Q: What is the target, and how does the starting design sit on it?

The target is the Orn/Lys/Arg decarboxylase major region from Methylocaldum marinum, possibly a single domain of the protein: MEDRKRTTEARILSHFPEVRTKVLASPEFAAWLSSLTALDVDGETLYLRGGDMLRDKDQVIFEWARQHGLLTDAAISRAMKAEDE

The starting binder is an antibody Fv: VH: QVQLQESGPGLVKPSETLSLTCTVSGGSISSSKYYWGWIRQPPGKGLEWIGSIHYSGSTYYNPSLKSRVTISVDTSKNQFSLKMNSMTAADTAVYYCARLMTYRLVNDDERIPVGPVYWGQGTLVTVSS VL: QSALTQPPSVSGAPGQRVAISCTGSSASIGPYSFVHWYQQLPRTAPKLLIYGNSRLRSGVPDRFSGSQSGTSASLVITGLQPEDEADYFCQSFDSSLSALVFGTGTKVTVL

In silico complex, binder last:
Amino acid sequence: MEDRKRTTEARILSHFPEVRTKVLASPEFAAWLSSLTALDVDGETLYLRGGDMLRDKDQVIFEWARQHGLLTDAAISRAMKAEDE
Amino acid sequence: QVQLQESGPGLVKPSETLSLTCTVSGGSISSSKYYWGWIRQPPGKGLEWIGSIHYSGSTYYNPSLKSRVTISVDTSKNQFSLKMNSMTAADTAVYYCARLMTYRLVNDDERIPVGPVYWGQGTLVTVSS
Amino acid sequence: QSALTQPPSVSGAPGQRVAISCTGSSASIGPYSFVHWYQQLPRTAPKLLIYGNSRLRSGVPDRFSGSQSGTSASLVITGLQPEDEADYFCQSFDSSLSALVFGTGTKVTVL
Repeated sequence: MEDRKRTTEARILSHFPEVRTKVLASPEFAAWLSSLTALDVDGETLYLRGGDMLRDKDQVIFEWARQHGLLTDAAISRAMKAEDE
Repeated sequence: QVQLQESGPGLVKPSETLSLTCTVSGGSISSSKYYWGWIRQPPGKGLEWIGSIHYSGSTYYNPSLKSRVTISVDTSKNQFSLKMNSMTAADTAVYYCARLMTYRLVNDDERIPVGPVYWGQGTLVTVSS
Repeated sequence: QSALTQPPSVSGAPGQRVAISCTGSSASIGPYSFVHWYQQLPRTAPKLLIYGNSRLRSGVPDRFSGSQSGTSASLVITGLQPEDEADYFCQSFDSSLSALVFGTGTKVTVL
């Protein structure tokens, strides 16, 4: 199995497994996700954001978490610094 | 892993109808996520999309071929088929079946074919007078 | 006629960079009309390399990259290898035709 390069959002979220769990359990997130135009490719779903940007599931989880106060700018900054070598 | 295999005659007489079948294995044709399509390639030339079908019966056809093409699905056999009427020498090509990635549209749960992801091996069809 | 125009051929020595252009229209390349790239080795079916302008399919080496700007797209191969010698096709959905359209194809030769 070839490892896939993780997005920055996926790497940040790996520091906050409780946030990921809470977002995935949210009926409001599920409803929002269903409202997005999506591309289904070979078992992967990508969500259209901003008219011309395709985002994977971790990227939309990250977006939701920020918009709903589950992931603060300070926490993100700390995680990004920790991911930097 | 999904696999697609074309079957049908390799030789068709001018003015007759081409009939090809694609058998799908390792996955279900009844998936709401994908369109199933036909693409052809004349020897030494480029690719031409013929048309695509969703298992619900929704279809998209190449406008230049639409008048003589029918694509159908048989969910009980996990197959989809191509019929193309009025064959001419210009229709000599390798014919591929494929599973396509799709857009899912908001509010309608409507699907639009986007492009092939899995391809069959291809079958050469020669139209000879 | 194809709706997407590509150069008929490009060439490079091993290790070099080659780029393949794909030119369309506002109906075939742009917002919501993403470009996909296929590699076709001799006497085989095409293989999807890049989808959604720039996303690599699993198992595709990262020396392949894609981009889109305006009504054009580009496939770039860096560190060219002998096995990259193939035909390459771009593809999109043309909203004015409600049709999938392929590029005219580009033969990549490794010198």

A: Structures and binding effects here are all model predictions, so experiments might show something different. Numbering runs sequentially along each chain. H: and L: mark the antibody's heavy and light chains, and residues without a prefix belong to the target.

CDR-H3 lies along the target strand from A38 to D40, pairing with its backbone and covering L39 and V41. Arginines form salt bridges with D40 and D42, while the light chain rests against L46, L48 and L54. This design is the first template, the running best on which each variant is built and against which it is judged.

Q: H:M101, in CDR-H3, packs against L39 and V41. What does H:M101G do?

A: The variant is predicted to bind more weakly. Glycine only grazes D40, and neighboring contacts with D40 and D42 disappear, including the H:R99 salt bridge. Methionine probably fills a hydrophobic space and steadies the residues around it.

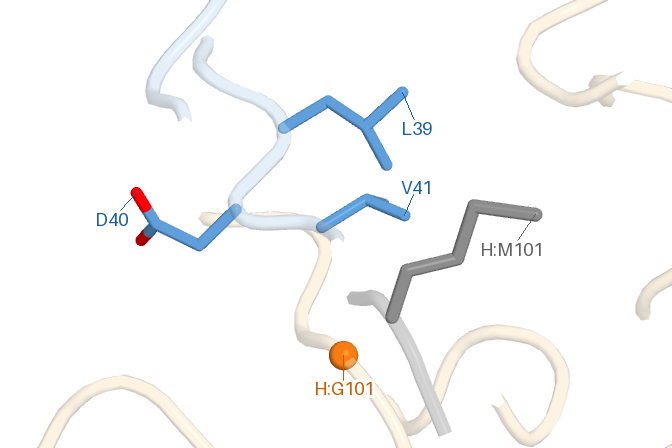
H:M101G near target L39, D40 and V41, with the old side chain in gray, the new one in orange and target residues in blue. Here and below, any dashes link polar atoms that lie close in one sampled model; the discussion ignores those that don't recur across predictions.

Q: In CDR-H3, H:R104 hydrogen-bonds to the backbone of L36 and A38, and H:Y118 packs on and hydrogen-bonds to D42. What about H:R104N with H:Y118I?

A: Predicted binding is about the same, so the template stays. Asparagine keeps the backbone pairing with A38 but loses L36, and isoleucine scarcely reaches D42. The H:R99 salt bridge also goes, but new light-chain contacts with G51 and L54 may compensate.

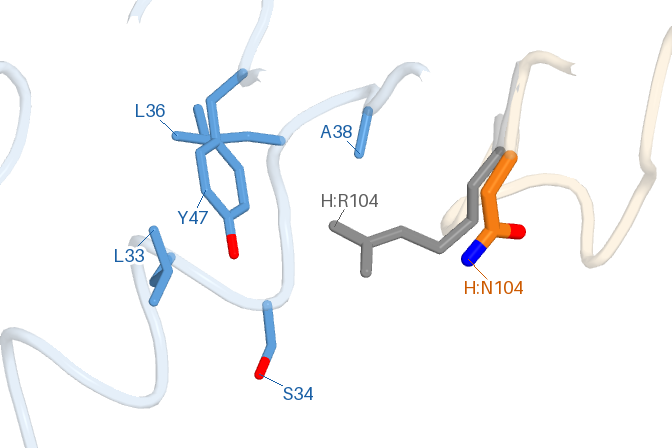
H:R104N with target L33, S34, L36, A38 and Y47.

Q: The framework residue L:Y51 touches V41 and L46 and hydrogen-bonds to E44. How does L:Y51I fare?

A: It is predicted to bind about as tightly. Isoleucine retains only the V41 contact, which suggests that a smaller hydrophobic side chain can serve here.

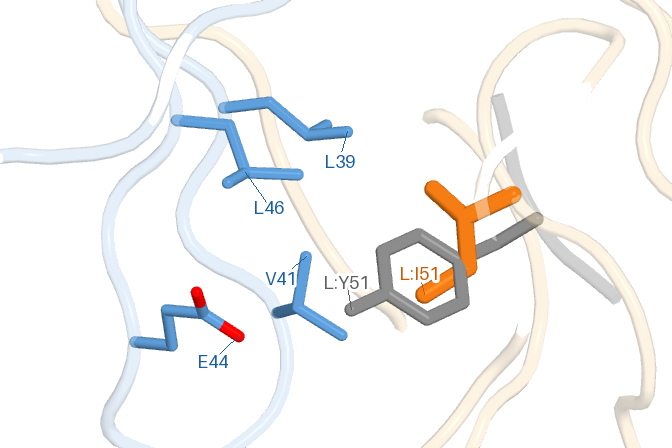
L:Y51I with target L39, V41, E44 and L46.

Q: L:R57, in CDR-L2, forms a salt bridge with D42. What happens with L:R57K?

A: Little changes in predicted binding. Lysine preserves the bridge and packs against D42, so either positive side chain seems adequate.

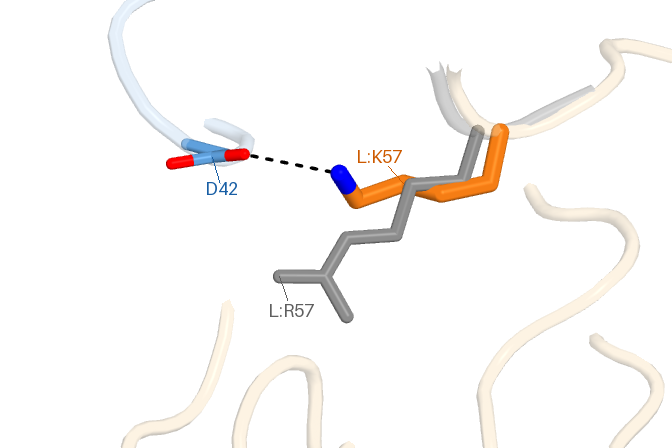
L:R57K beside target D42.

Q: What if H:M101, against L39 and V41, takes the substitution H:M101E?

A: This variant is predicted to bind far more weakly. It has no reliable modelled arrangement, so its contacts are unknown. Glutamate would plausibly bury a charge against hydrophobic residues, close to the acidic D40 and D42. Like glycine, it gives up methionine's nonpolar cover.

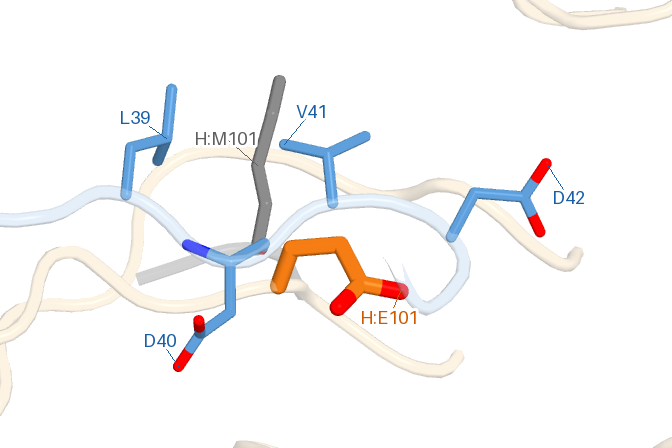
H:M101E with target L39, D40, V41 and D42.

Q: H:Y34, in CDR-H1, leans on D40 and hydrogen-bonds to the G43 backbone. What comes of H:Y34E?

A: Binding is predicted to stay roughly level. Glutamate makes no lasting target contact, and H:V114 loses touch with L39. The tyrosine's contacts apparently contribute little.

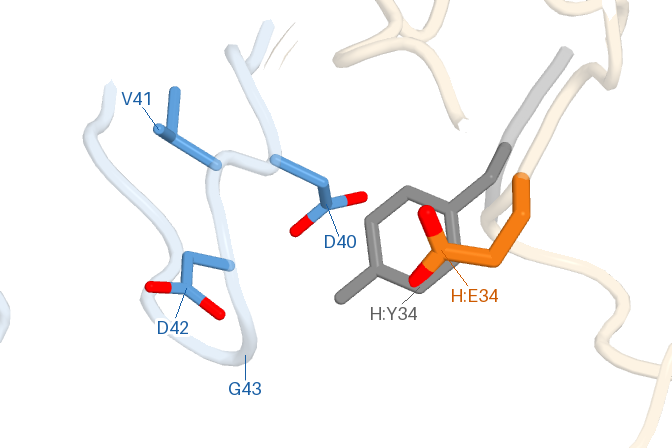
H:Y34E with target D40, V41, D42 and G43.

Q: And H:Y34S, replacing that same tyrosine, together with H:Y118W at the ring that meets D42?

A: The prediction is essentially unchanged. Serine has no stable contact, and H:V114 again leaves L39. Tryptophan both packs on D42 and hydrogen-bonds to it, as expected of another ring with a hydrogen-bond donor.

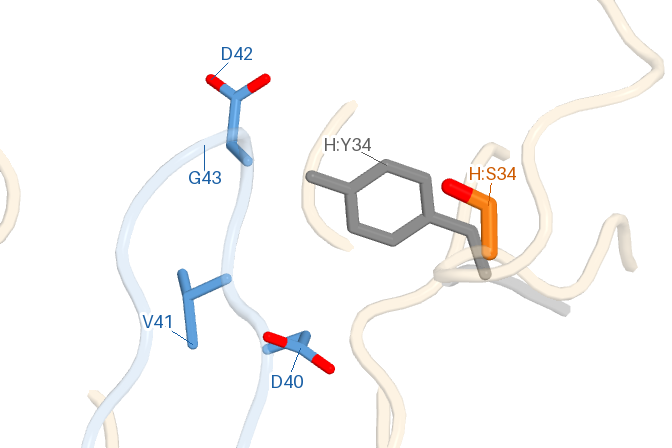
H:Y34S with target D40, V41, D42 and G43.

Q: L:R55, in CDR-L2, rests on L46 and hydrogen-bonds to the L54 backbone. What does L:R55W do?

A: It is predicted to bind more tightly and becomes the template. Tryptophan gives up the hydrogen bond but lies against L46, L54 and the target's R55 and D56. Its broad ring probably covers this partly hydrophobic surface better, and it removes a positive charge near the target's own arginine.

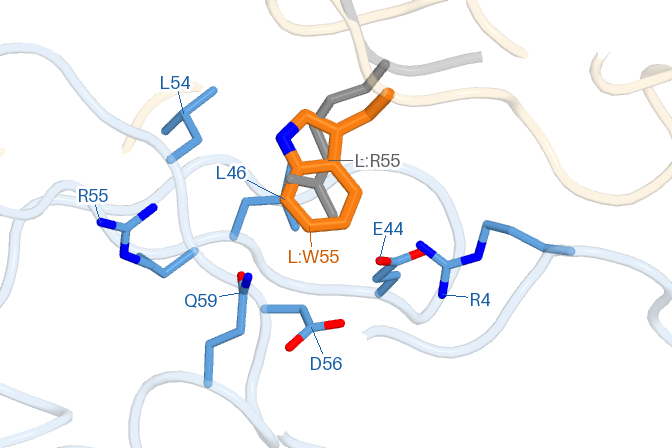
L:R55W with target R4, E44, L46, L54, R55, D56 and Q59.

Q: H:K33 in CDR-H1 touches D40, and H:Y103 in CDR-H3 now lies over T37, A38 and L39. How do H:K33R and H:Y103F fare together?

A: No appreciable change in binding is predicted. Arginine forms a salt bridge with D40, and phenylalanine keeps the tyrosine's packing. The bridge may add little because H:R111 already pairs with D40, though neither substitution is seen alone.

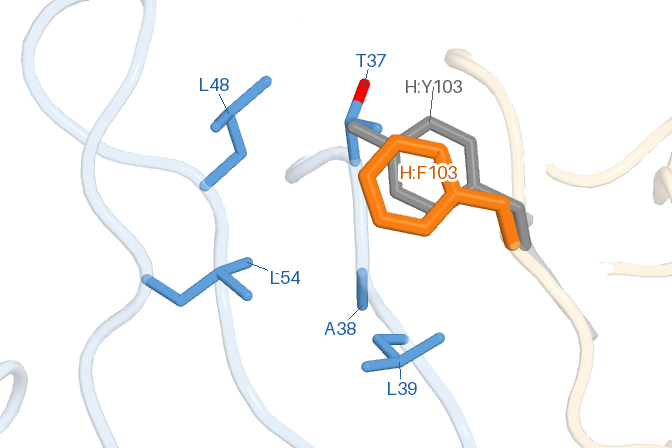
H:Y103F with target T37, A38, L39, L48 and L54.

Q: On this template, what does L:R57K do at the salt bridge with D42?

A: Predicted binding again holds steady. Lysine keeps the bridge and packs on D42. Elsewhere, L:W55 gains a hydrogen bond to the L54 backbone and L:F34 meets L48, while H:Y103 slips off T37 and A38, shifts that may offset one another.

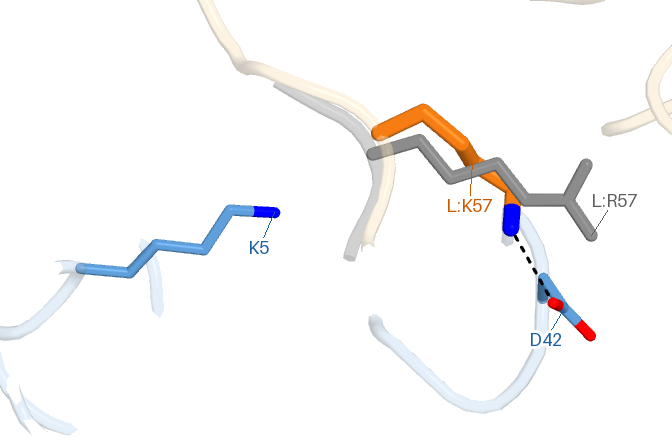
L:R57K with target K5 and D42.

Q: H:T102, in CDR-H3, pairs backbone to backbone with D40. What about H:T102Y?

A: The variant is predicted to bind more weakly. The pairing survives and the ring adds packing on D40, but H:Y34 loses its bond to G43, H:Y103 its contact with A38, and H:R104 a bond to the S34 backbone. The bulky ring may nudge its neighbors out of position.

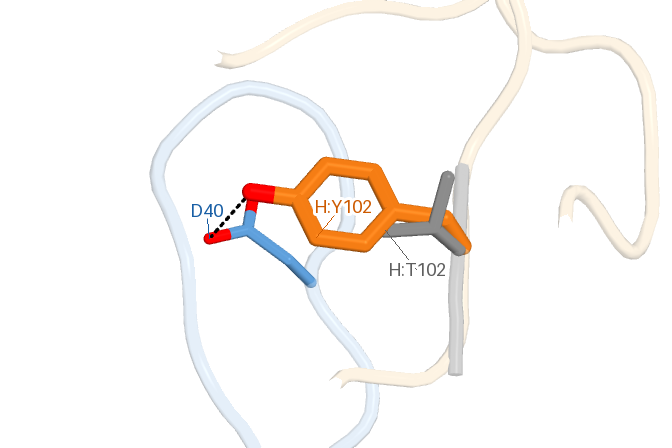
H:T102Y beside target D40.

Q: L:Y51 still contacts V41, L46 and E44. What is the effect of L:Y51F?

A: It is predicted to bind much like the template. Phenylalanine keeps V41 and L46 but cannot hydrogen-bond to E44, while CDR-L1 picks up contacts with G51 and L48. As with isoleucine, the E44 bond looks dispensable.

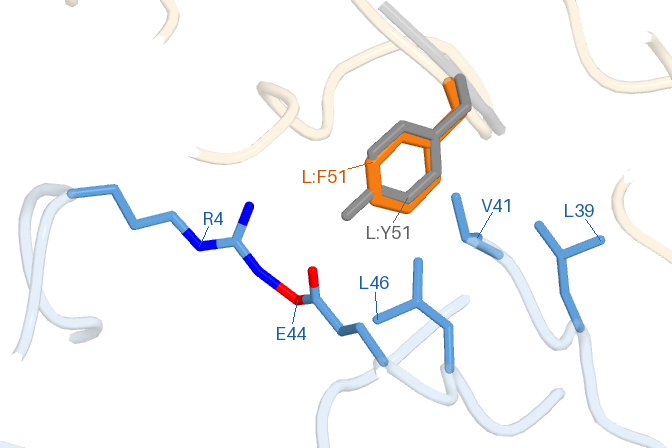
L:Y51F with target R4, L39, V41, E44 and L46.

Q: In CDR-H3, H:R99 forms a salt bridge with D42, and H:Y103 covers T37 through L39. What happens with H:R99K plus H:Y103M?

A: The pair is predicted to bind more tightly, and both substitutions enter the template. Lysine maintains the bridge, while methionine touches only T37. H:Y34 and H:V117 now reach V41 and L:F34 reaches L48, although H:V114 leaves L39. Slimmer side chains may let the loops settle differently, but neither substitution can be credited individually.

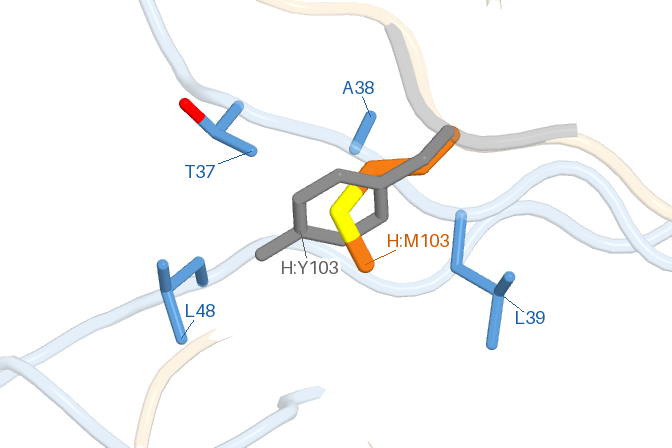
H:Y103M with target T37, A38, L39 and L48.

Q: L:P31, in CDR-L1, just brushes L48, G51 and D52. How does L:P31D fare?

A: Predicted binding barely moves. Aspartate sits near the like-charged D52 without an evident penalty, perhaps because water screens the charges at the edge of the interface.

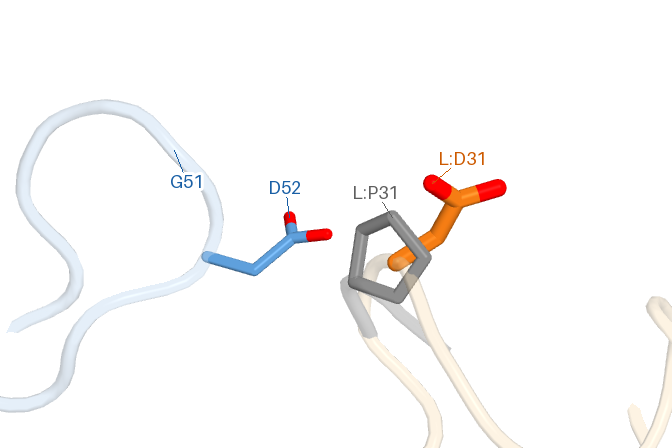
L:P31D near target G51 and D52.

Q: H:T102 pairs with the D40 backbone, and L:G52 in CDR-L2 lightly touches L39 and L54. What about H:T102K with L:G52N?

A: Together they are predicted to bind far more weakly, with no dependable placement on the target from which to read contacts. Lysine could crowd its neighbors, as tyrosine seems to, or asparagine could be too large and polar beside the leucines. Either or both may be responsible.

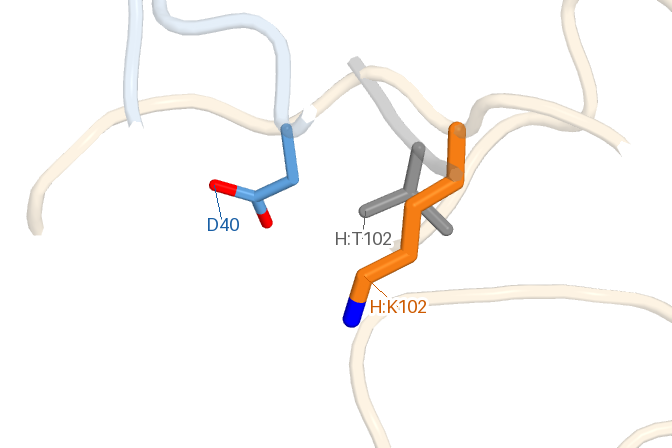
H:T102K beside target D40.

Q: L:S58, in CDR-L2, has no consistent contact with the target. What does L:S58G do?

A: This variant is predicted to bind more tightly and takes over as the template. Glycine only skims E2, D3 and R4, but L:R57 now packs on M1 and L:D62 forms a salt bridge with K5. H:Y34 trades its V41 contact for a bond to the D42 backbone. Glycine's small size or backbone freedom may let the target's N-terminal segment approach.

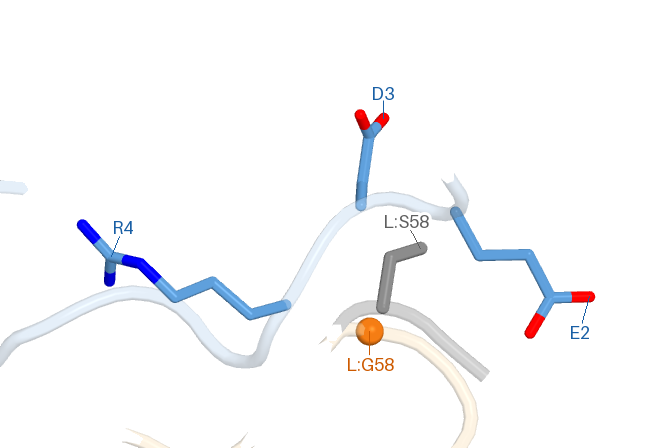
L:S58G near target E2, D3 and R4.

Q: What follows from L:Y51R, replacing the tyrosine that meets V41, L46 and E44?

A: It is predicted to bind far more weakly. Arginine keeps V41 and forms a salt bridge with D3, but loses L46 and E44 and lies close to the positive R4. L:R57 also leaves M1, and H:R104 loses a bond to the L33 backbone. Isoleucine tolerates losing L46 and E44 on the starting template, so the likelier problem is a charge placed on a hydrophobic patch beside R4.

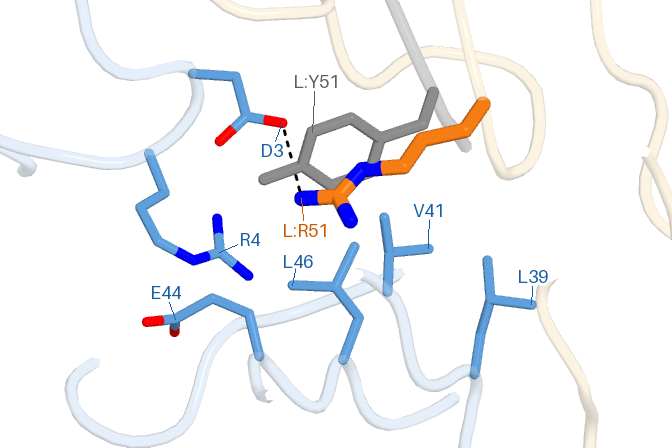
L:Y51R with target D3, R4, L39, V41, E44 and L46.

Q: Which design is best overall?

A: The one carrying L:R55W, H:R99K, H:Y103M and L:S58G. It is predicted to bind far more tightly than the start, and its interface is modelled with confidence.

Its sequences are: VH: QVQLQESGPGLVKPSETLSLTCTVSGGSISSSKYYWGWIRQPPGKGLEWIGSIHYSGSTYYNPSLKSRVTISVDTSKNQFSLKMNSMTAADTAVYYCAKLMTMRLVNDDERIPVGPVYWGQGTLVTVSS VL: QSALTQPPSVSGAPGQRVAISCTGSSASIGPYSFVHWYQQLPRTAPKLLIYGNSWLRGGVPDRFSGSQSGTSASLVITGLQPEDEADYFCQSFDSSLSALVFGTGTKVTVL

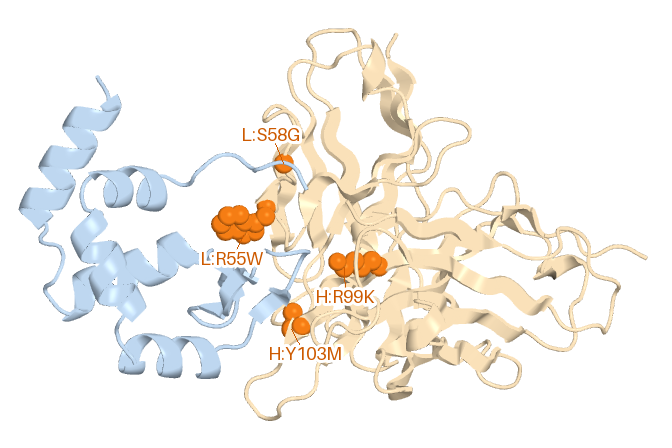
The whole final complex, with the target in pale blue, the binder in pale orange and side chains that differ from the start as orange spheres.

Q: What does this target want from a binder?

A: The predictions favor hydrophobic cover over L39, V41, L46 and L54: methionine at H:101, an aromatic or aliphatic residue at L:51, and tryptophan at L:55, which in the final model also reaches R4, T7 and Q59. CDR-H3 pairs with the backbone of A38 and D40, with compact threonine preferred to tyrosine at H:102. Positive side chains at H:99 and H:111 meet D42 and D40, and the favored lysine at H:99 comes together with methionine at H:103. Glycine at L:58 appears to make room for the target's N-terminus. H:34, H:118 and L:31 tolerate the changes tried, and L:57 accepts lysine or arginine.

The predictions argue against glycine or glutamate at H:101, arginine at L:51, a bulky ring at H:102, and the combination of H:T102K with L:G52N. An added salt bridge does not by itself improve predicted binding, so they favor fitting the hydrophobic surface and keeping charges off it.